Biochemist: The target is a DUF6958 family protein from Fodinicola: MRHPAEPEDLDGAVQCLHPDPAKSAPMLDRRLYDLTRAAILDAVPTNGSGLLTASLRTEVARRVPAQAYATVSVGWCTTLVRLDLQARGLLLRVPTEGMPRLLRRPRPRR

The starting nanobody, numbered sequentially along its chain, is: QVQLQESGGGLVQAGGSLRLSCAASGSTSGIDSMGWYRQAPGKQREFVAISGTEKTNIAGSVKGRFTISRDNAKNTVYLQMNSLEPEDTAVYYCNVADDDDVYWGQGTQVTVSA

This is the structural model for those sequences.
């Protein structure tokens, strides 16, 4: 099943997707989703060995003002949006010995 | 890898109170926010409250009636629900995330009769 690259706005929120079809994720405020998504897509390379999944929270925190995460943690938002982007086909989680890594994939244009 | 157990739901008359609990077990060291969502029949699951590292956030529809608190030693989050209304009838779900995944509890039913 193919998901759109861009989330639908649901009255100021986004229903985050999960790459496992047996699982679900919560809705996230649209502003937090957009900030976190932009940071993830900027941080994750398109080639090479990829970015350690465990490093992603730190990379998002470097790119988004801390004030955006005053009521919910950057870690929580990062996990939700990372999973959403994997489900939408924009991120690949690369299995490696030890710690998994992420690569960013451009979605084909329609 | 993280298991969540909600409790404290039930049937209550309008104006009453309930306290929900959600205990996290398993690999809990990576959890930093714990929250509550609810789902009424035929509706999407909606945000209720979240306990973050510094502050809490509570949905406007329940602000002043619900409060969230946390016992970090027990990895447990609580939702105190006061002045309950029939519109609060829903299954209430605990949610957390770590760096790897997002986790939900099984849900606890809250029914508020007129």
């Amino acid at each position: 099943m193919r998901h759109p690259a861009e989330p639908e706005d649901l009255d100021g929120a986004v229903q985050c997707l999960h790459p496992d079809p047996a699982k679900s994720a919560p809705m996230l405020d649209r502003r937090l989703y957009d900030l976190t998504r932009a940071a993830i897509l900027d941080a994750v390379p398109t080639n090479g060995s990829g970015l350690l999944t465990a490093s992603l929270r730190t990379e998002v925190a470097r790119r988004v003002p801390a004030q955006a995460y005053a009521t919910v943690s950057v870690g929580w938002c990062t996990t939700l949006v990372r999973l959403d982007l994997q489900a939408r086909g924009l991120l690949l989680r690369v299995p490696t010995e030890g710690m998994p890594r992420l690569l960013r994939r451009p979605r084909p244009r329609r | 890898q993280v298991q969540l157990q909600e409790s404290g739901g039930g049937l209550v008359q309008a104006g009453g109170s309930l306290r929900l609990s959600c205990a996290a077990s398993g690999s809990t060291s990576g959890i930093d926010s714990m929250g509550w969502y609810r789902q009424a029949p035929g509706k999407q699951r909606e945000f209720v409250a979240i306990s973050g590292t510094e502050k809490t956030n509570i949905a406007g529809s329940v602000k002043g009636r619900f409060t969230i608190s946390r016992d970090n030693a027990k990895n447990t989050v609580y939702l105190q629900m006061n002045s309950l209304e029939p519109e609060d009838t829903a299954v209430y779900y605990c949610n957390v995330a770590d760096d790897d995944d997002v986790y939900w509890g099984q849900g606890t039913q809250v029914t508020v009769s007129a």

Structural biologist: Every complex here is a model, and every binding outcome is a prediction rather than a measurement.

Biochemist: What happens with N95D and D98S, both in the binder's CDR3?

Structural biologist: Asn95 hydrogen-bonds to target Trp76, and the backbone of Asp98 to target Thr79. The pair scores far below the starting design. No reliable complex emerges, and neither substitution can be blamed alone.

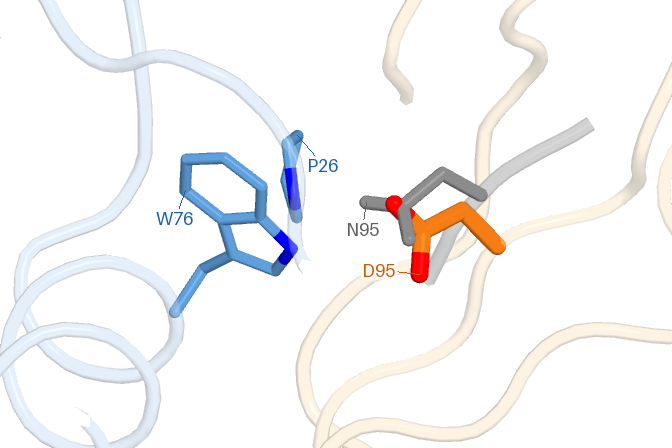
N95D near target Pro26 and Trp76, with the old side chain gray, the new one orange and target residues blue. Dashes in these pictures mark polar contacts in a single prediction; some don't hold up in repeat predictions, and the text doesn't count them.

Biochemist: And A97W with D100E, in the same loop?

Structural biologist: Ala97 rests against target Trp76 and Thr79, while Asp100 makes a backbone hydrogen bond to target Arg82 and a salt bridge to target Arg93. The calculation strongly disfavors this step. Glu100 keeps those links, but Trp97 loses Thr79 and the binder shifts, possibly to accommodate the bulky ring.

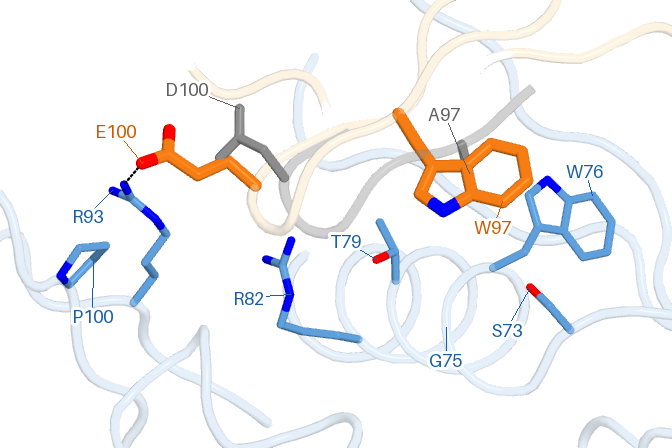
D100E and A97W with target Trp76, Thr79, Arg82 and Arg93.

Biochemist: What about D101N?

Structural biologist: Binder Asp101 hydrogen-bonds to target His18 and forms a salt bridge with target Lys23. The variant scores far below the start, with no dependable binding mode. Asparagine is similar in size but neutral, so the charge probably matters.

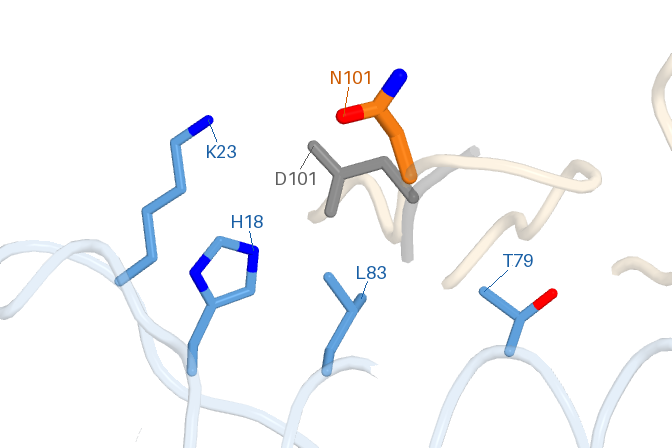
D101N beside target His18 and Lys23.

Biochemist: Suppose D101H comes with T56L in CDR2?

Structural biologist: Asp101 has those same partners, and Thr56 only grazes target Thr71. This is heavily disfavored, and the model cannot settle on a placement. Losing the negative charge could again be responsible, though Leu56 may contribute.

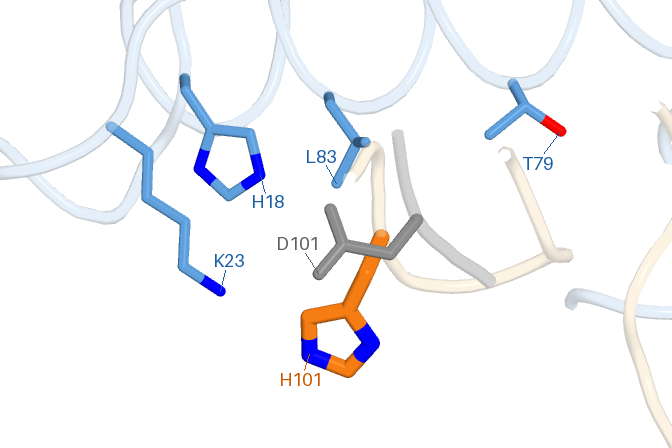
D101H near target His18 and Lys23.

Biochemist: How does D100E fare alone?

Structural biologist: Asp100 links to target Arg82 and Arg93. The substitution scores above the start, making this the current lead. Glu100 has the same contacts, so they don't explain the gain, although a longer acid may reach Arg93 more comfortably. This also points to Trp97 as the trouble in the earlier pair.

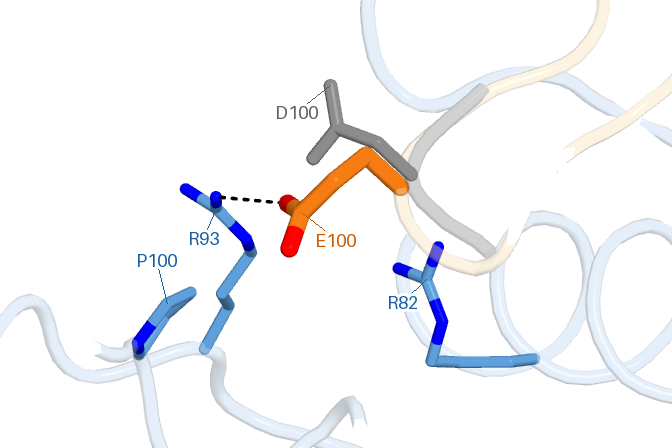
D100E with target Arg82, Arg93 and Pro100.

Biochemist: With Glu100 kept, what do D98H and V102T do?

Structural biologist: Asp98 bonds through its backbone to target Thr79, and Val102 lies against target Ala25, Leu80 and Leu83. Together they score far below the current lead. His98 retains the backbone bond, but Thr102 holds only Leu80. A hydroxyl may suit this greasy patch poorly, though the histidine could also be costly.

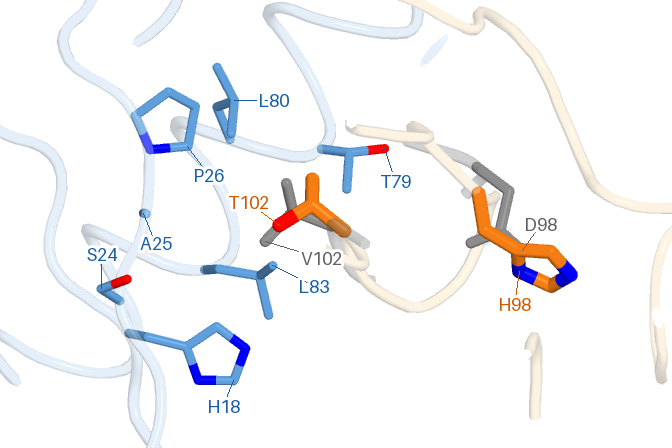
V102T and D98H with target Ala25, Thr79, Leu80 and Leu83.

Biochemist: What about T53H in CDR2 together with D98E?

Structural biologist: Thr53 has no consistent contact with the target, and Asp98 has its backbone bond to target Thr79. The calculation disfavors the pair. His53 finds no steady partner, Glu98 keeps the bond, and binder Lys55 gains a hydrogen bond to the backbone of target Tyr69. None of that explains the drop.

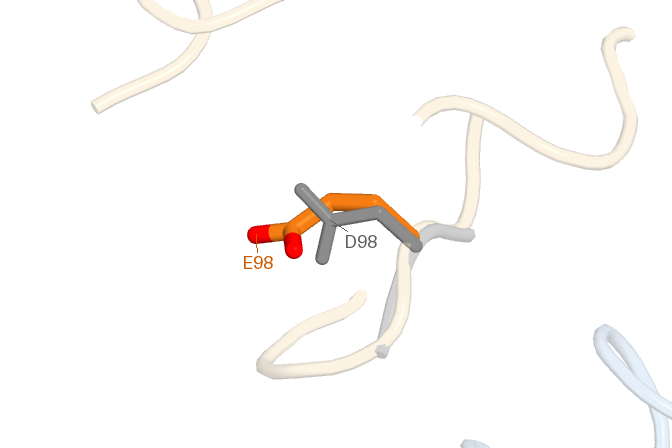
D98E, with no target residue close enough to be drawn.

Biochemist: And K55R, also in CDR2?

Structural biologist: Lys55 just brushes target Ala70. The variant scores below the current lead. Arginine makes the same faint contact, while binder Val102 loses target Leu83 and binder Trp104 loses its hydrogen bond to target Ser24. The cost may lie in a subtle change of fit elsewhere.

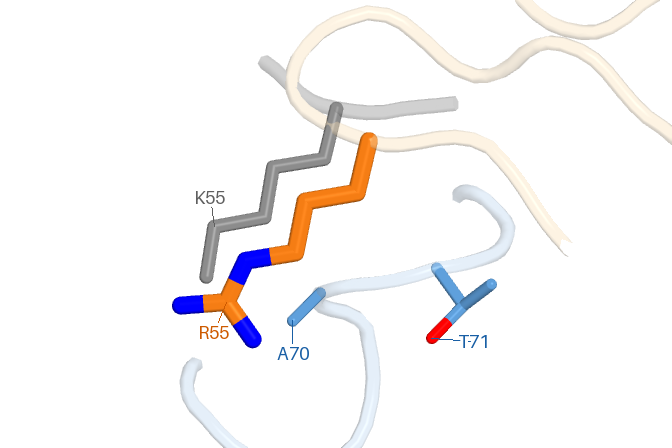
K55R beside target Ala70 and Thr71.

Biochemist: What comes of T53G with T56I?

Structural biologist: Thr53 lacks a steady partner, and Thr56 skims target Thr71. This step is favored and becomes the current lead. Gly53 and Ile56 make only light contact, with target Ser73 and Thr71 respectively. However, binder Lys55 now lies against target Tyr69 and Thr71, and binder Asp32 bonds to the backbone of target Trp76. Binder Asn95 loses its bond to Trp76, and binder Ala97 leaves target Thr79. CDR2 may be seating better, through either substitution or both.

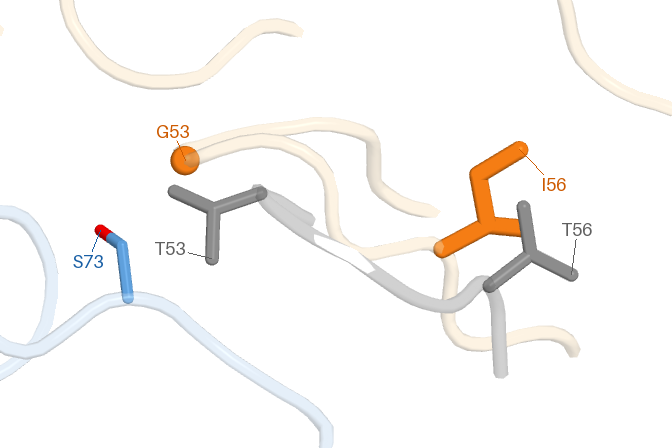
T56I and T53G with target Ser73.

Biochemist: On that background, how do N57L and A97M do?

Structural biologist: Binder Asn57 sits against target Thr71, and Ala97 against target Trp76. The combination is strongly disfavored. Met97 reaches target Thr79 and Leu80 as well, but Leu57 only grazes target Thr71 and Val72, and binder Lys55 loses target Tyr69. Extra contact in CDR3 may come at the expense of CDR2.

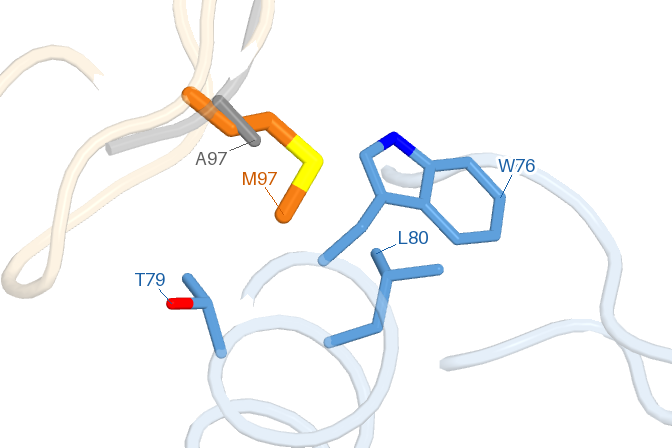
A97M with target Trp76, Thr79 and Leu80.

Biochemist: And G53E with D101E?

Structural biologist: Gly53 lightly touches target Ser73, and Asp101 engages target His18 and Lys23. The result scores far below the current lead. Glu101 keeps His18 but loses the salt bridge, suggesting that length matters as well as charge. Glu53 finds no stable partner, and binder Lys55 loses much of its packing, so either substitution could be responsible.

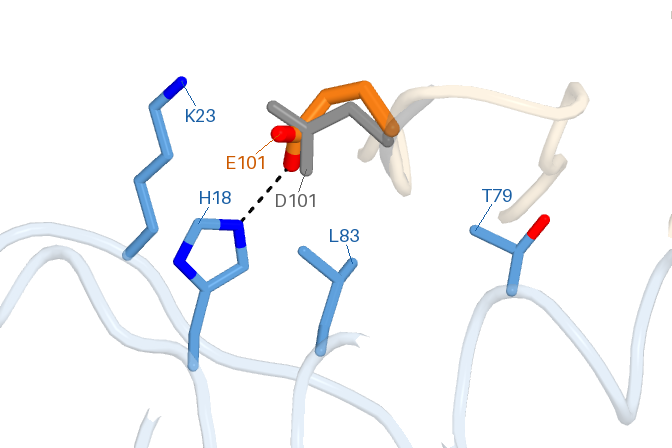
D101E near target His18 and Lys23.

Biochemist: What does D98Y do by itself?

Structural biologist: Asp98 meets target Thr79 through its backbone. Tyrosine here is heavily disfavored. That bond survives, while binder Lys55 loses target Tyr69 and Val72. The local contacts offer no explanation, but aspartate may help shape CDR3 or complement the nearby positive charges.

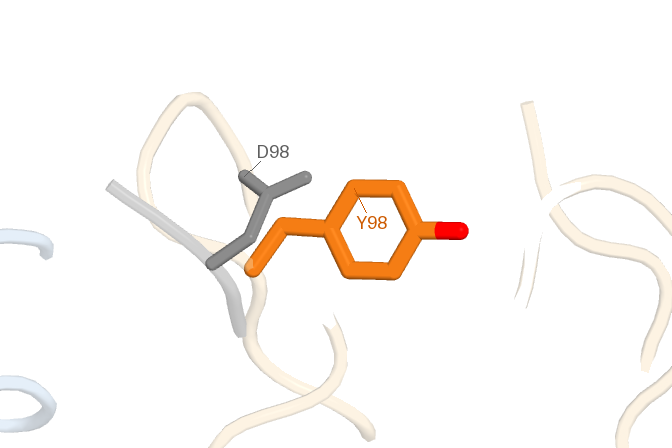
D98Y, with no target residue near enough to show.

Biochemist: What about D32Y in CDR1?

Structural biologist: Asp32 forms a salt bridge with target Arg57 and hydrogen-bonds to target Ser73 and the Trp76 backbone. The substitution scores far below the current lead. Tyr32 lies against target Gly75 and Trp76 and bonds to Gly75 and target Thr79, but gives up Arg57 and Ser73. The new contacts apparently cannot replace that charged anchor.

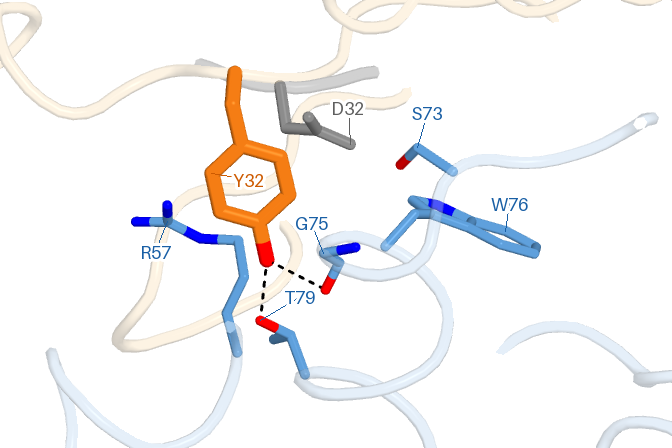
D32Y among target Arg57, Ser73, Gly75, Trp76 and Thr79.

Biochemist: And K55W?

Structural biologist: Binder Lys55 now runs along the target loop from Tyr69 to Val72. The calculation strongly disfavors tryptophan and yields no trustworthy complex. A slim, flexible chain probably follows this loop better than a rigid ring.

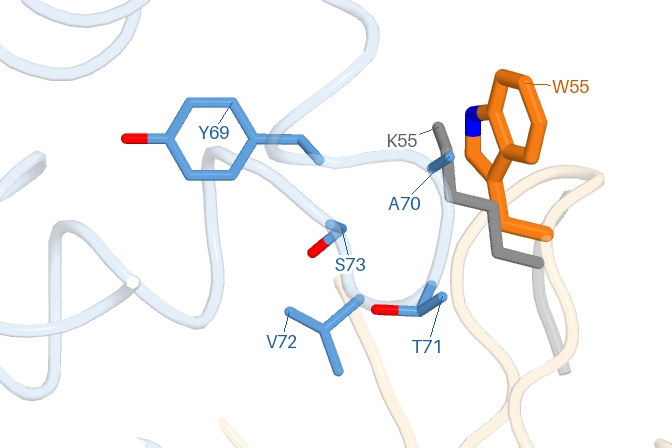
K55W beside target Tyr69, Ala70, Thr71 and Val72.

Biochemist: How about A97V with V102F?

Structural biologist: Ala97 touches target Trp76, and Val102 touches target Ala25 and Leu83. The pair scores above the current lead and replaces it. Val97 adds target Thr79. Phe102 spreads across target His18, Lys23 through Pro26, Leu80 and Leu83, and its backbone bonds to Lys23. Fuller hydrophobic packing plausibly outweighs losses such as the salt bridge from binder Asp99 to target Arg57, though the credit can't be divided.

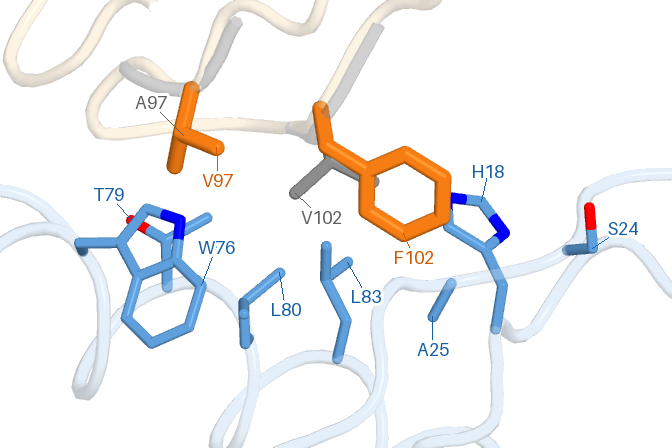
V102F and A97V with target His18, Ala25, Trp76, Thr79, Leu80 and Leu83.

Biochemist: From there, what do N95E and F102I give?

Structural biologist: Asn95 only brushes target Pro26 and Trp76, while Phe102 covers that broad patch. The variant scores about level with the current lead, which stays. Ile102 keeps just Pro26 and the backbone bond to Lys23, but Glu95 hydrogen-bonds to Trp76 and binder Val97 reaches target Leu80. Gains and losses may cancel.

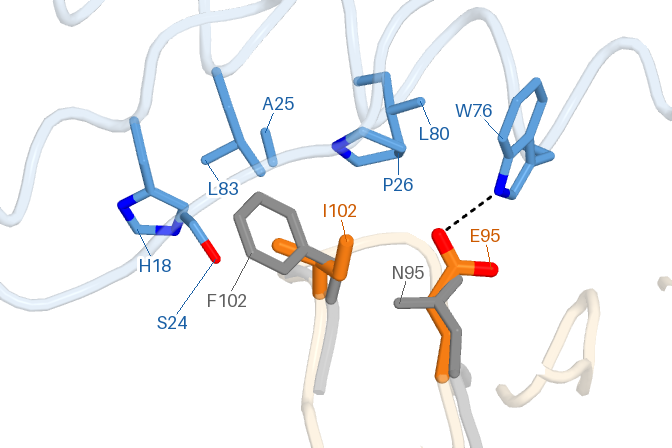
F102I and N95E with target Pro26, Trp76, Leu80 and Leu83.

Biochemist: And G52K in CDR2 with F102V?

Structural biologist: Gly52 grazes target Ser73, and Phe102 spans target His18 to Leu83. This step scores far below the current lead. Lys52 presses against target Val72 and Ser73, binder Ser33 loses target Trp76, and Val102 only skims its patch. Lost packing is a likely cost, and lysine may also crowd the interface.

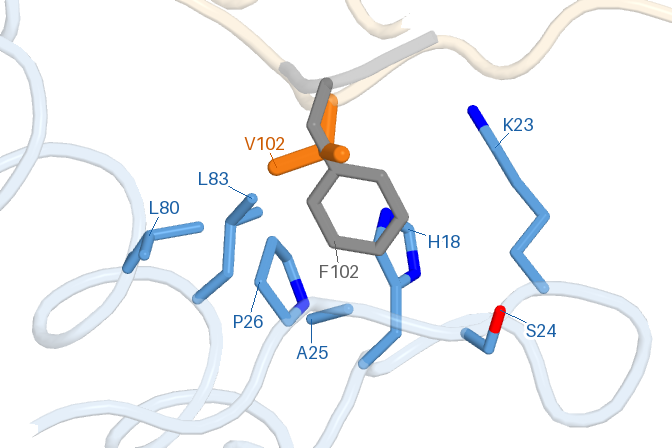
F102V with target His18, Lys23, Pro26, Leu80 and Leu83.

Biochemist: Which design is best overall?

Structural biologist: The one carrying T53G, T56I, A97V, D100E and V102F. It scores far above the start, with a confidently modelled interface.

Its sequence is: QVQLQESGGGLVQAGGSLRLSCAASGSTSGIDSMGWYRQAPGKQREFVAISGGEKINIAGSVKGRFTISRDNAKNTVYLQMNSLEPEDTAVYYCNVVDDEDFYWGQGTQVTVSA

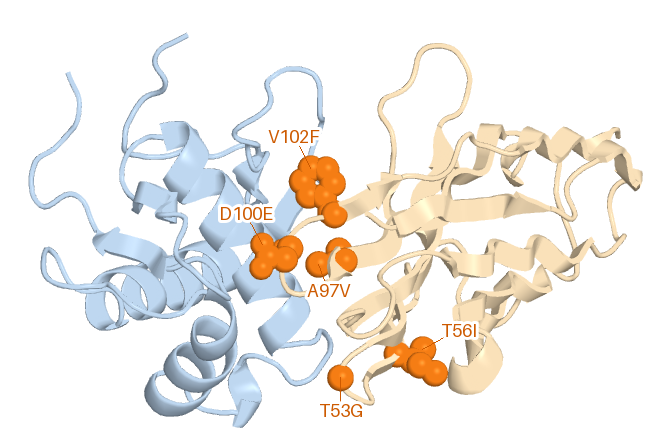
The final complex, with the target pale blue, the binder pale orange and the changed side chains as orange spheres.

Biochemist: So what does this target want from a binder?

Structural biologist: The predictions favor well-placed acids: binder Asp32 for target Arg57, Glu100 for target Arg93, and Asp101 for target Lys23 and His18. They also favor keeping binder Asp98, whose backbone joins those of binder Asp99 and Glu100 in holding target Thr79 and Arg82.

For packing, they favor a compact hydrophobic residue such as valine at binder position 97 against target Trp76, and a larger one at 102 by target Pro26, Leu80 and Leu83. Phenylalanine serves there, as does isoleucine alongside Glu95. In CDR2, they favor Lys55 along the target's Tyr69 to Val72 loop, with Gly53 and Ile56 together.

They argue against neutralizing Asp101 and against bulky aromatics at binder positions 32, 55, 97 and 98. Less certainly, since these come only in pairs, they disfavor a polar residue at 102 and long side chains at 52 or 53.